# Tuning a helical minibinder against a MoaD/ThiS family protein

The starting design is an 83-residue helical minibinder that rests its second and third helices against a MoaD/ThiS family protein from Acidimicrobiales. Every structure and outcome here comes from computation, and none from experiment.

Target: MPGSAATFWVRTGFPVPISDSGPGPEVFPMAVLRLFASARDAAGTRRDVFEAETVGDVLDAACERYGPDFGAVLEISRVWLNGSDTDRGAAVAEFDEVAVLPPVSGGA

Starting design: SEELEEEYIKKFEKKMLELMEKYPKVSKKTKEKIRKRFMTNFKKQIKGVDGDESDAEYLYKFAAKAFDAELKKARKAAIAAAQ

This is the structural model for those sequences.
């Protein structure tokens, strides 16, 4: 038998309505951005949220939102996804947490 | 709160002392230099959590991991210098 609704919703945004052709809206995950130390200072907030598919998309959107001073801090910072090292290509899921952690060694 | 900050400062100090024991080839002088640097920065960062324990735990885990990594780097340098 061809695919179930479960298979369908795994691959694409799940269409909800049938006859009015209204599948549910296509949404990207809402990722949480956590900002510490000089990254928090540059952004003016400890936390924010972004619709994004990857860690890189979150960081790019953050740079656009906060400006070049934040971008400079980000360049020297570690980035974690859900408490672990990550890279820009890593996918984010709904409510995943991306953290920007500037150096802890006192500027070394 | 101030109580949360003090709790995590003590927690990080204890953790650094534990980690330092893992690296006997690193001199006490080098370990103390690294420890003081990390503690100074941690004290600054922990003030920014504004009593949020989740943020405090995040900072603590990151600082401990970074301190361990710095000790590993120091050990590699100490081994190389002994050759």
């Amino acid at each position: 038998m061809p695919g179930s609704a479960a298979t369908f919703w795994v691959r694409t945004g799940f269409p909800v309505p049938i006859s009015d052709s209204g599948p549910g809206p296509e949404v990207f995950p809402m990722a949480v951005l956590r900002l510490f130390a000089s990254a928090r200072d540059a952004a003016g907030t400890r936390r924010d949220v972004f619709e994004a598919e990857t860690v890189g998309d979150v960081l790019d959107a953050a740079c656009e939102r906060y400006g070049p001073d934040f971008g400079a801090v980000l360049e020297i910072s570690r980035v974690w996804l859900n408490g672990s090292d990550t890279d820009r290509g890593a996918a984010v899921a709904e409510f995943d947490e991306v953290a920007v952690l500037p150096p802890v060694s006192g500027g070394a | 709160s101030e109580e949360l900050e003090e709790e995590y400062i003590k927690k990080f100090e204890k953790k650094m002392l534990e980690l330092m024991e893992k690296y006997p080839k690193v001199s006490k002088k080098t370990k103390e230099k690294i420890r003081k640097r990390f503690m100074t920065n941690f004290k600054k960062q922990i003030k920014g959590v504004d009593g949020d324990e989740s943020d405090a735990e995040y900072l603590y885990k990151f600082a401990a991991k970074a301190f361990d990594a710095e000790l590993k780097k120091a050990r590699k340098a100490a081994i190389a210098a002994a050759q």

On binder helix 2, Arg37, Phe38 and Asn41 meet the target's tail at Val104 and Ser105. On helix 3, Tyr58 and Phe62 cover a strand surface that includes target Phe36, Trp80 and Leu101. Binder Asp52 and Asp55 form salt bridges with a cluster of target arginines: Arg34, Arg46 and Arg47.

Each mutant carries several swaps in the binder and is compared with the best design so far, which it replaces only if favored.

## 1. Positions 37, 48, 62 and 66

The mutant with p.Arg37Ala, p.Gly48Phe, p.Phe62Leu and p.Ala66Gly is disfavored by the calculation. It has no reliable pose, so only the old contacts can guide us. Binder Arg37 and the Gly48 backbone hydrogen-bond to target Ser105 and Arg40 respectively, while binder Phe62 covers target Arg78, Trp80, Leu101 and Val104. Smaller side chains may give up contact, and glycine may loosen helix 3.

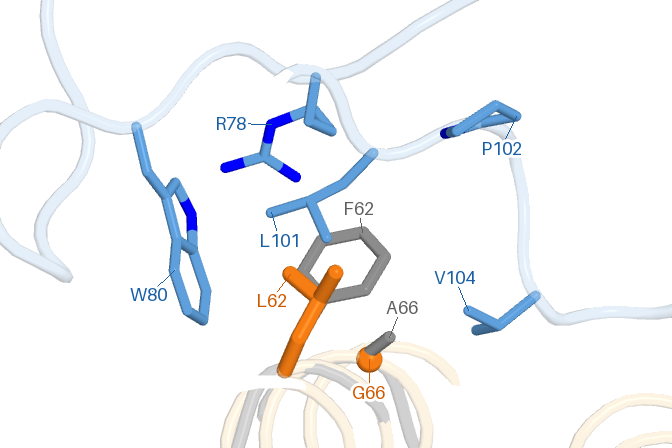
Swaps p.Phe62Leu and p.Ala66Gly, laid onto the earlier pose near target Trp80, Leu101 and Val104, with old side chains gray, new ones orange and target residues blue. Throughout, dashed lines are the polar contacts of just the one model drawn; the text goes by what most predictions agree on, which may be fewer bonds.

## 2. Positions 58 and 66

Combining p.Tyr58Glu with p.Ala66Pro is disfavored, and the modelled placement is uncertain. Binder Tyr58 lies against target Arg34, Phe36, Trp80, Gly83 and Ala99. Glutamate would put a charge on this largely nonpolar patch, while proline could disrupt helix 3.

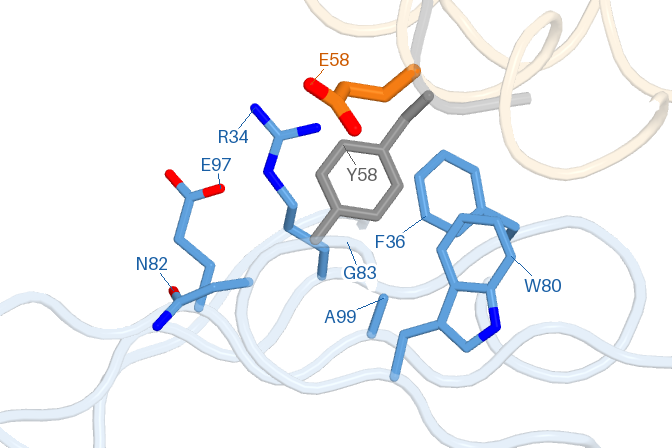
The p.Tyr58Glu swap laid onto the earlier pose, beside target Arg34, Phe36 and Trp80.

## 3. Positions 58 and 59

With p.Tyr58Val and p.Leu59Phe, the calculation shows no real preference. Binder Val58 keeps contact with target Phe36 and Trp80 but loses tyrosine's hydrogen bond to the Gly83 backbone. Where binder Leu59 only grazed target Phe36, phenylalanine rests on both Phe36 and Val104, perhaps offsetting the loss.

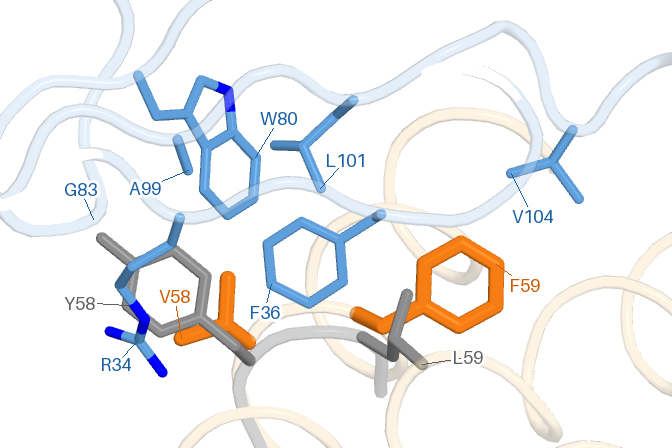
Swaps p.Tyr58Val and p.Leu59Phe with target Phe36, Trp80 and Val104.

## 4. Positions 41 and 49

The pair p.Asn41Lys and p.Val49Pro is neither favored nor disfavored. Binder Lys41 still touches target Val104, without asparagine's hydrogen bond. Backbone hydrogen bonds from binder positions 48 and 49 to target Arg40 and Arg46 also vanish. The contacts do not explain why these losses cost so little.

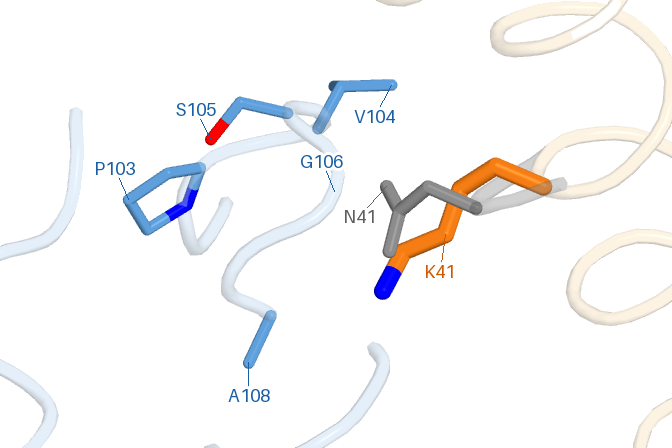
The p.Asn41Lys swap beside target Val104 and Ser105.

## 5. Positions 37 and 54

The calculation disfavors p.Arg37Met with p.Ser54Asn and cannot place the mutant with confidence. Binder Arg37 and Ser54 hydrogen-bond to target Ser105 and Arg34 respectively. Methionine cannot replace the first bond, and asparagine may fit the second poorly.

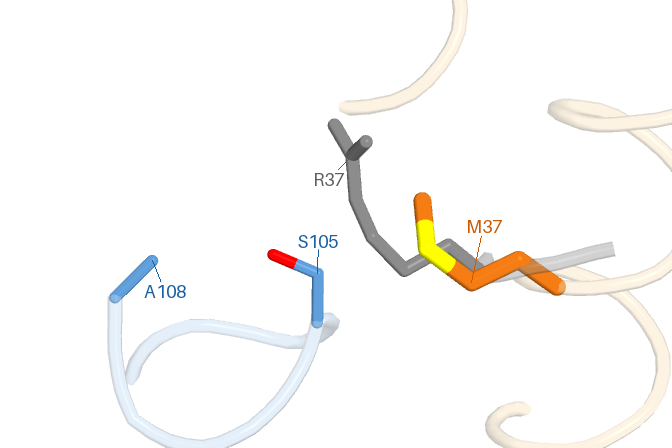
The p.Arg37Met swap near target Ser105 and Ala108.

## 6. Positions 45 and 59

A mutant carrying p.Gln45Leu and p.Leu59Lys is disfavored, with no dependable pose. Binder Gln45 rests on target Ala37, and binder Leu59 sits at the edge of target Phe36. Lysine would bring positive charge to a nonpolar spot on an arginine-rich face, a plausible penalty.

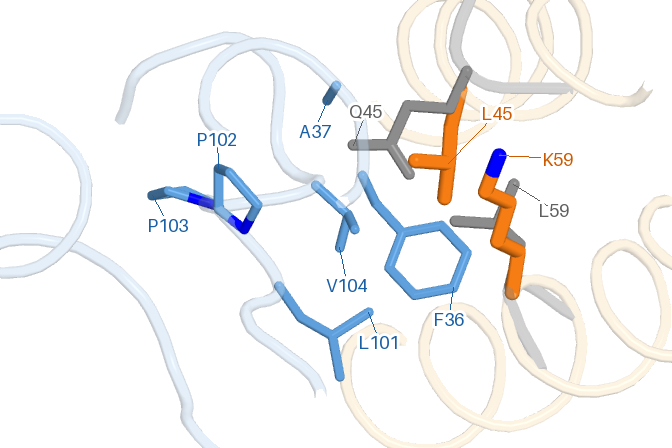
Swaps p.Gln45Leu and p.Leu59Lys laid onto the earlier pose, near target Phe36 and Ala37.

## 7. Positions 58 and 62

Together, p.Tyr58Phe and p.Phe62Leu are disfavored by the calculation, which finds no convincing arrangement. Binder position 58 loses the hydroxyl that can bond to target Gly83, and position 62 loses its ring over target Trp80 and Leu101. Valine was tolerated at 58 in mutant 3, so the missing hydroxyl is an incomplete explanation.

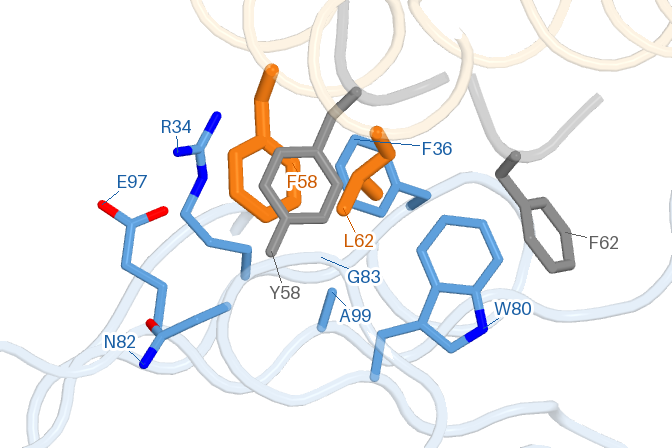
Swaps p.Tyr58Phe and p.Phe62Leu with target Phe36, Trp80 and Gly83.

## 8. Positions 37 and 54

Introducing p.Arg37His and p.Ser54Gln leaves the calculation indifferent. Binder His37 gives up the hydrogen bond to target Ser105 and leans on Gly106. The longer binder Gln54 keeps a hydrogen bond to target Arg34 and adds one to Glu97, which may balance the change. The starting design remains the best design so far.

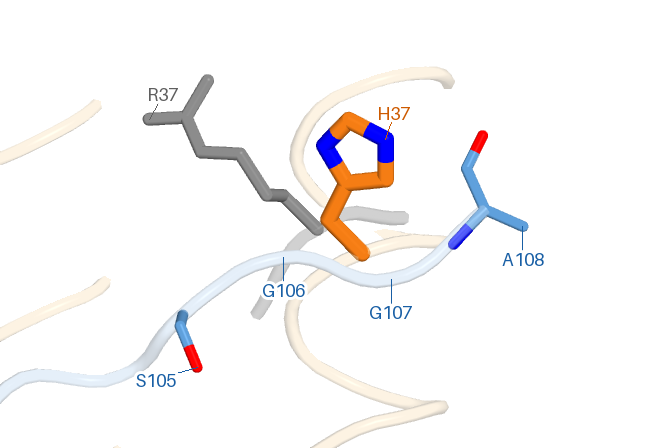
The p.Arg37His swap beside target Ser105 and Gly106.

## 9. Positions 41 and 62

The mutant with p.Asn41Lys and p.Phe62His is favored by the calculation, and both swaps are kept. The pose shifts: binder His62 leaves phenylalanine's patch for target Asn82 and Gly83, hydrogen-bonding to the Asn82 backbone. Binder Asp50 gains a salt bridge with target Arg46, and binder Leu59 reaches target Trp80.

These gains apparently outweigh the costs. Binder Lys41 now sits near the like-charged target Arg78, binder Phe38 leaves target Val104, and binder Lys65 loses its salt bridge with target Asp85.

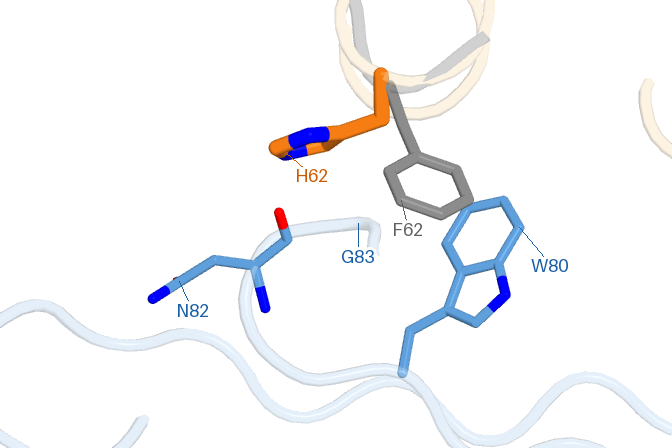
The p.Phe62His swap near target Trp80, Asn82 and Gly83, with the old binder laid onto the new pose.

## 10. Positions 49, 50, 58 and 62

The set p.Val49Ile, p.Asp50Ile, p.Tyr58Leu and p.His62Phe is strongly disfavored and yields no trustworthy pose. Isoleucine cannot keep binder Asp50's salt bridge with target Arg46, nor can phenylalanine keep binder His62's hydrogen bond to target Asn82. The shifted pose may depend on these polar links, though four swaps obscure the cause.

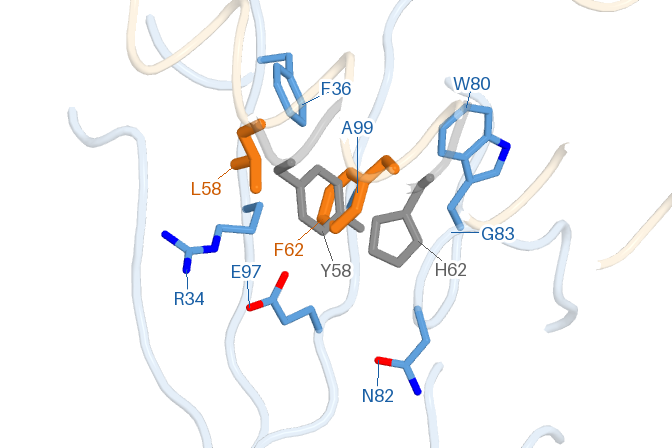
Swaps p.Tyr58Leu and p.His62Phe with target Phe36, Trp80 and Asn82.

## 11. Positions 41 and 65

The calculation disfavors p.Lys41Asn with p.Lys65Glu. Binder Glu65 forms a salt bridge with target Arg78, where lysine had no steady partner, and binder His62 gains contacts with target Leu101 and Pro102. However, in this altered pose binder Asn41 only brushes target Val104 and Ser105, and binder Asp52, Tyr58 and Leu59 each lose a contact. A new salt bridge need not improve the whole interface.

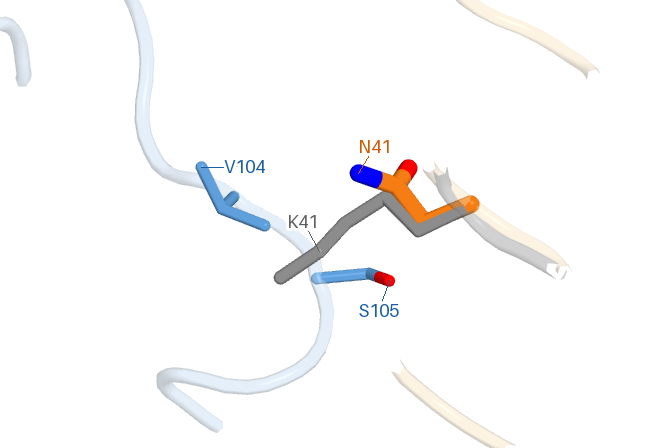
The p.Lys41Asn swap near target Val104 and Ser105, with the old binder laid onto the new pose.

## 12. Positions 58 and 59

Pairing p.Tyr58Trp with p.Leu59Arg is heavily disfavored, leaving the placement unresolved. Binder Tyr58 and Leu59 both lie on target Phe36 and Trp80. Tryptophan may crowd this patch, and arginine would force a charge into it.

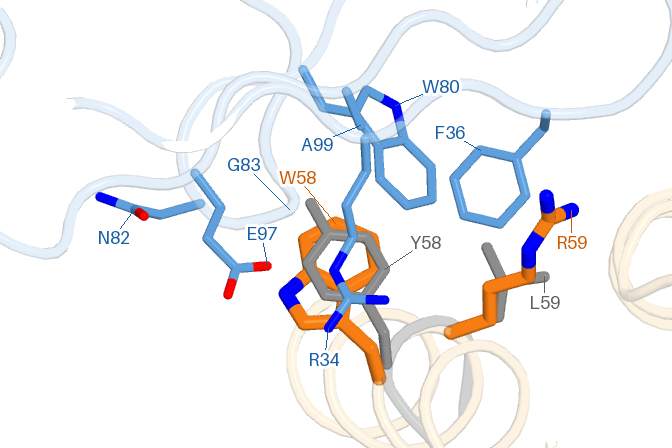
Swaps p.Tyr58Trp and p.Leu59Arg laid onto the earlier pose, by target Phe36 and Trp80.

## 13. Positions 45 and 66

With p.Gln45Met and p.Ala66Ser, the mutant is strongly favored and becomes the best design so far. The binder shifts again. Its position 45 moves from target Trp80 to Ala37 and Val104, nonpolar partners that suit methionine. Binder Ser66 touches target Val104, where alanine made no steady contact, and binder Phe38 and Lys41 join it there.

The salt bridge from binder Asp50 to target Arg46 is lost. Enclosing Val104 from both helices probably more than compensates, though neither swap can be credited alone.

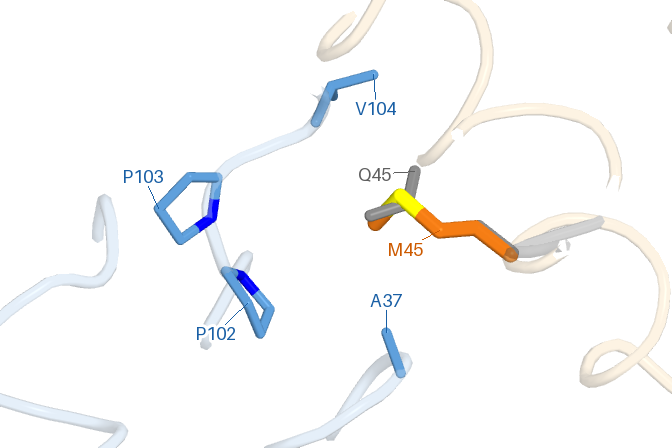
The p.Gln45Met swap near target Ala37 and Val104, with the old binder laid onto the new pose.

## 14. Positions 41 and 55

The swaps p.Lys41Tyr and p.Asp55Trp are strongly disfavored, and no pose is reliable. Binder Asp55 pairs with target Arg34, Arg46 and Arg47, so tryptophan replaces a well-matched charge with bulk. Tyrosine at binder position 41 may also crowd target Val104.

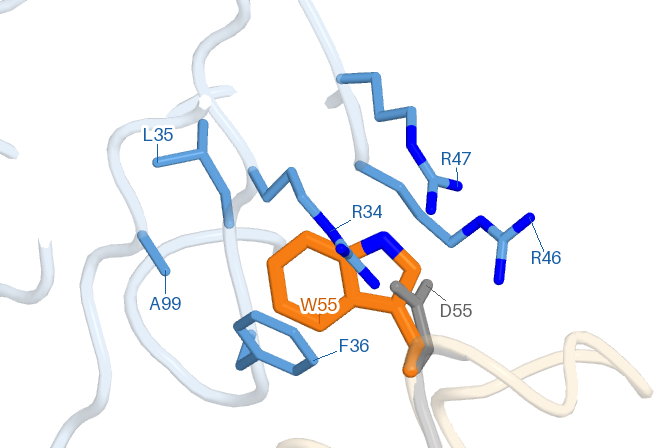
The p.Asp55Trp swap laid onto the earlier pose, among target Arg34, Arg46 and Arg47.

## 15. Positions 55 and 59

The calculation sharply disfavors p.Asp55Tyr with p.Leu59Val and leaves the pose in doubt. Valine shortens binder position 59's reach toward target Phe36. The likelier cause, shared with mutant 14, is losing binder Asp55's salt bridges to the target's arginine cluster.

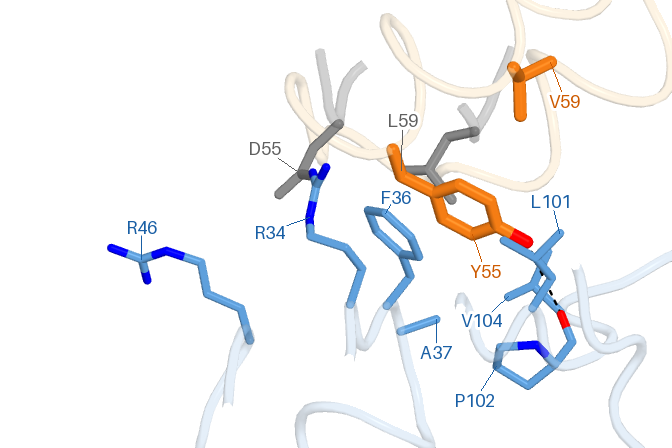
Swaps p.Asp55Tyr and p.Leu59Val with target Arg34, Phe36 and Arg46.

## 16. Positions 37 and 66

Combining p.Arg37Leu and p.Ser66Leu is disfavored by a wide margin, without a credible pose. Binder Arg37 now only grazes target Ser105, so it has little contact to lose. Binder Ser66 sits against target Val104, where leucine may be too large.

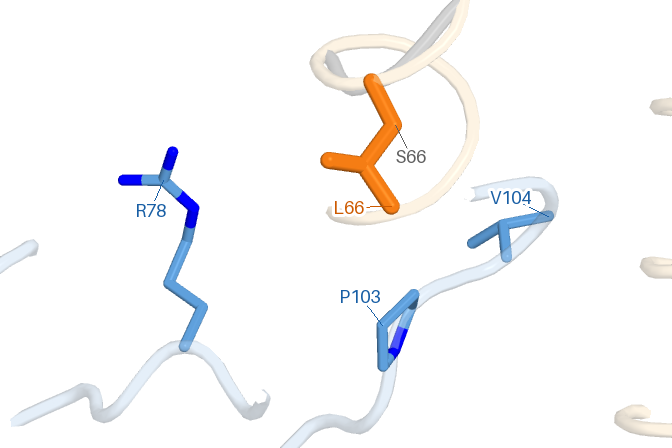
The p.Ser66Leu swap laid onto the earlier pose, near target Arg78 and Val104.

## 17. Positions 41 and 59

A mutant with p.Lys41Met and p.Leu59Arg is heavily disfavored and cannot be placed reliably. Methionine could plausibly keep binder Lys41's contact with target Val104. Suspicion falls more on binder position 59, beside target Phe36, where positive charge also accompanied the setbacks in mutants 6 and 12.

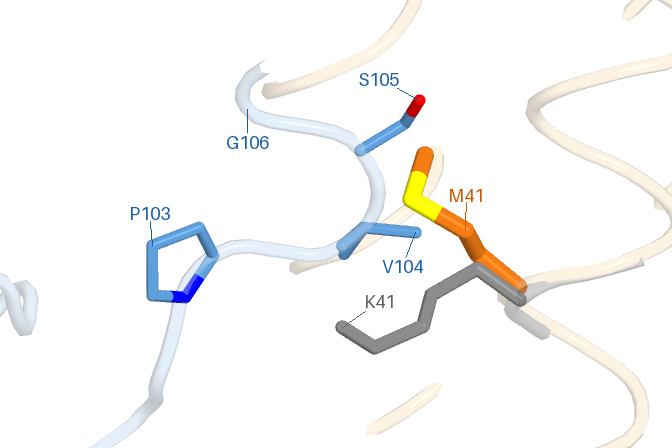
The p.Lys41Met swap laid onto the earlier pose, beside target Pro103 and Val104.

## 18. Positions 41, 54, 58 and 66

The combination p.Lys41Leu, p.Ser54His, p.Tyr58Phe and p.Ser66Asp is strongly disfavored by the calculation. Binder Leu41 keeps contact with target Val104, and binder Asp66 gains a salt bridge with target Arg78. But binder His54 loses serine's hydrogen bonds to target Arg34, and binder Phe58 loses tyrosine's bonds to target Gly83 and Glu97 along with its Trp80 contact. Binder His62 also leaves target Val104. These losses may outweigh the gains.

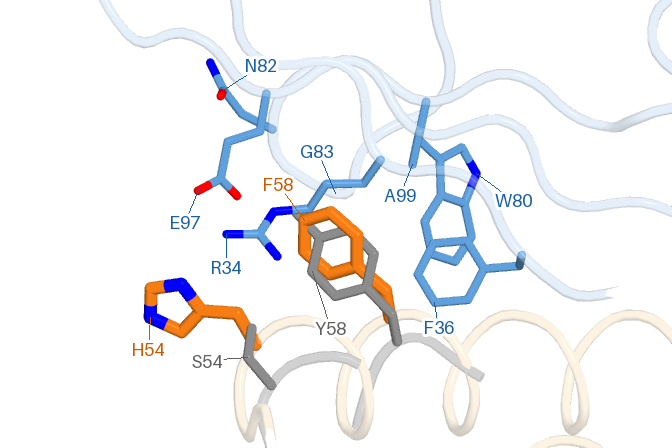
Swaps p.Tyr58Phe and p.Ser54His with target Arg34, Trp80 and Glu97.

## 19. Positions 20, 41, 58 and 65

The mutant with p.Met20Leu, p.Lys41Asn, p.Tyr58Ile and p.Lys65Glu is favored, and all four swaps are kept. Binder Asn41 hydrogen-bonds to the target Val104 backbone, and binder Glu65 turns a like-charge encounter with target Arg78 into a salt bridge. Binder Ile58 gives up tyrosine's hydrogen bonds but still covers target Arg34, Phe36 and Trp80. Binder position 20 has no steady target contact before or after.

The same swaps at 41 and 65 were disfavored in mutant 11, which suggests that their value depends on the surrounding residues and pose.

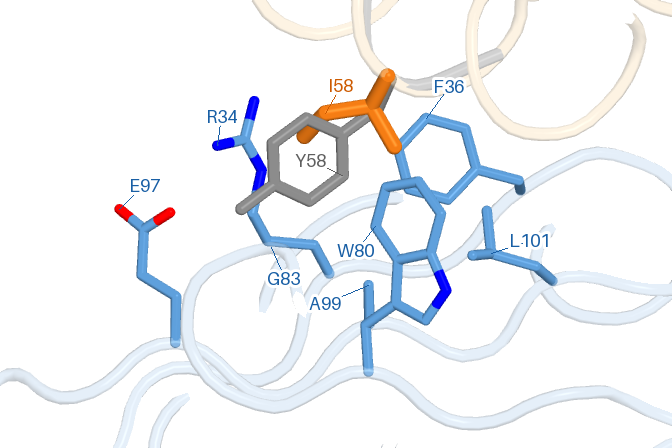
The p.Tyr58Ile swap with target Arg34, Phe36 and Trp80.

## The final design and what the target wants

Mutant 19 is the best overall, strongly favored over the start, and its predicted interface is confident. It carries p.Met20Leu, p.Gln45Met, p.Tyr58Ile, p.Phe62His, p.Lys65Glu and p.Ala66Ser, with position 41 back to asparagine.

Final design: SEELEEEYIKKFEKKMLELLEKYPKVSKKTKEKIRKRFMTNFKKMIKGVDGDESDAEILYKHAAESFDAELKKARKAAIAAAQ

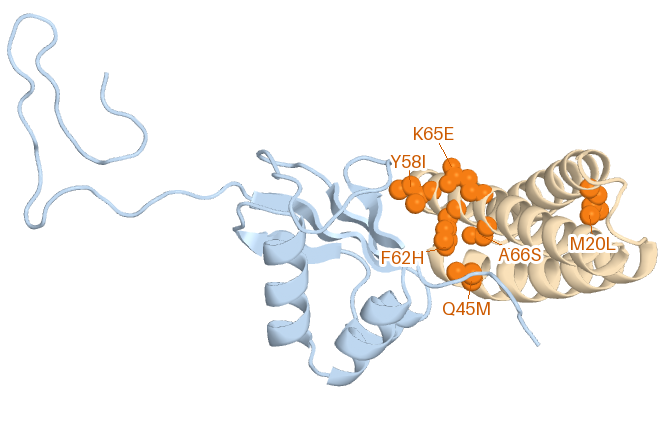
The whole final complex, with the target pale blue, the binder pale orange and side chains that differ from the start as orange spheres.

The predictions favor a binder that surrounds target Val104, here with Phe38, Asn41, Met45, His62, Ala63 and Ser66. Flexible, nonpolar methionine suits position 45, and a small side chain suits 66. Binder His62 combines ring contact on target Trp80 and Leu101 with a hydrogen bond to the Pro102 backbone. Over target Phe36, the predictions favor nonpolar contact from binder positions 58 and 59, and 58 need not be aromatic.

They also favor acids facing the target's arginines: binder Asp52 and Asp55 at the cluster and, in this pose, Glu65 at target Arg78. Binder Ser54 adds a hydrogen bond to target Arg34.

Because no swap was tested alone, the cautions are inferences. The predictions argue against aromatic replacements for binder Asp55, positive charge at 59, leucine at 62, nonpolar residues at 37, and bulky or helix-breaking residues at 66.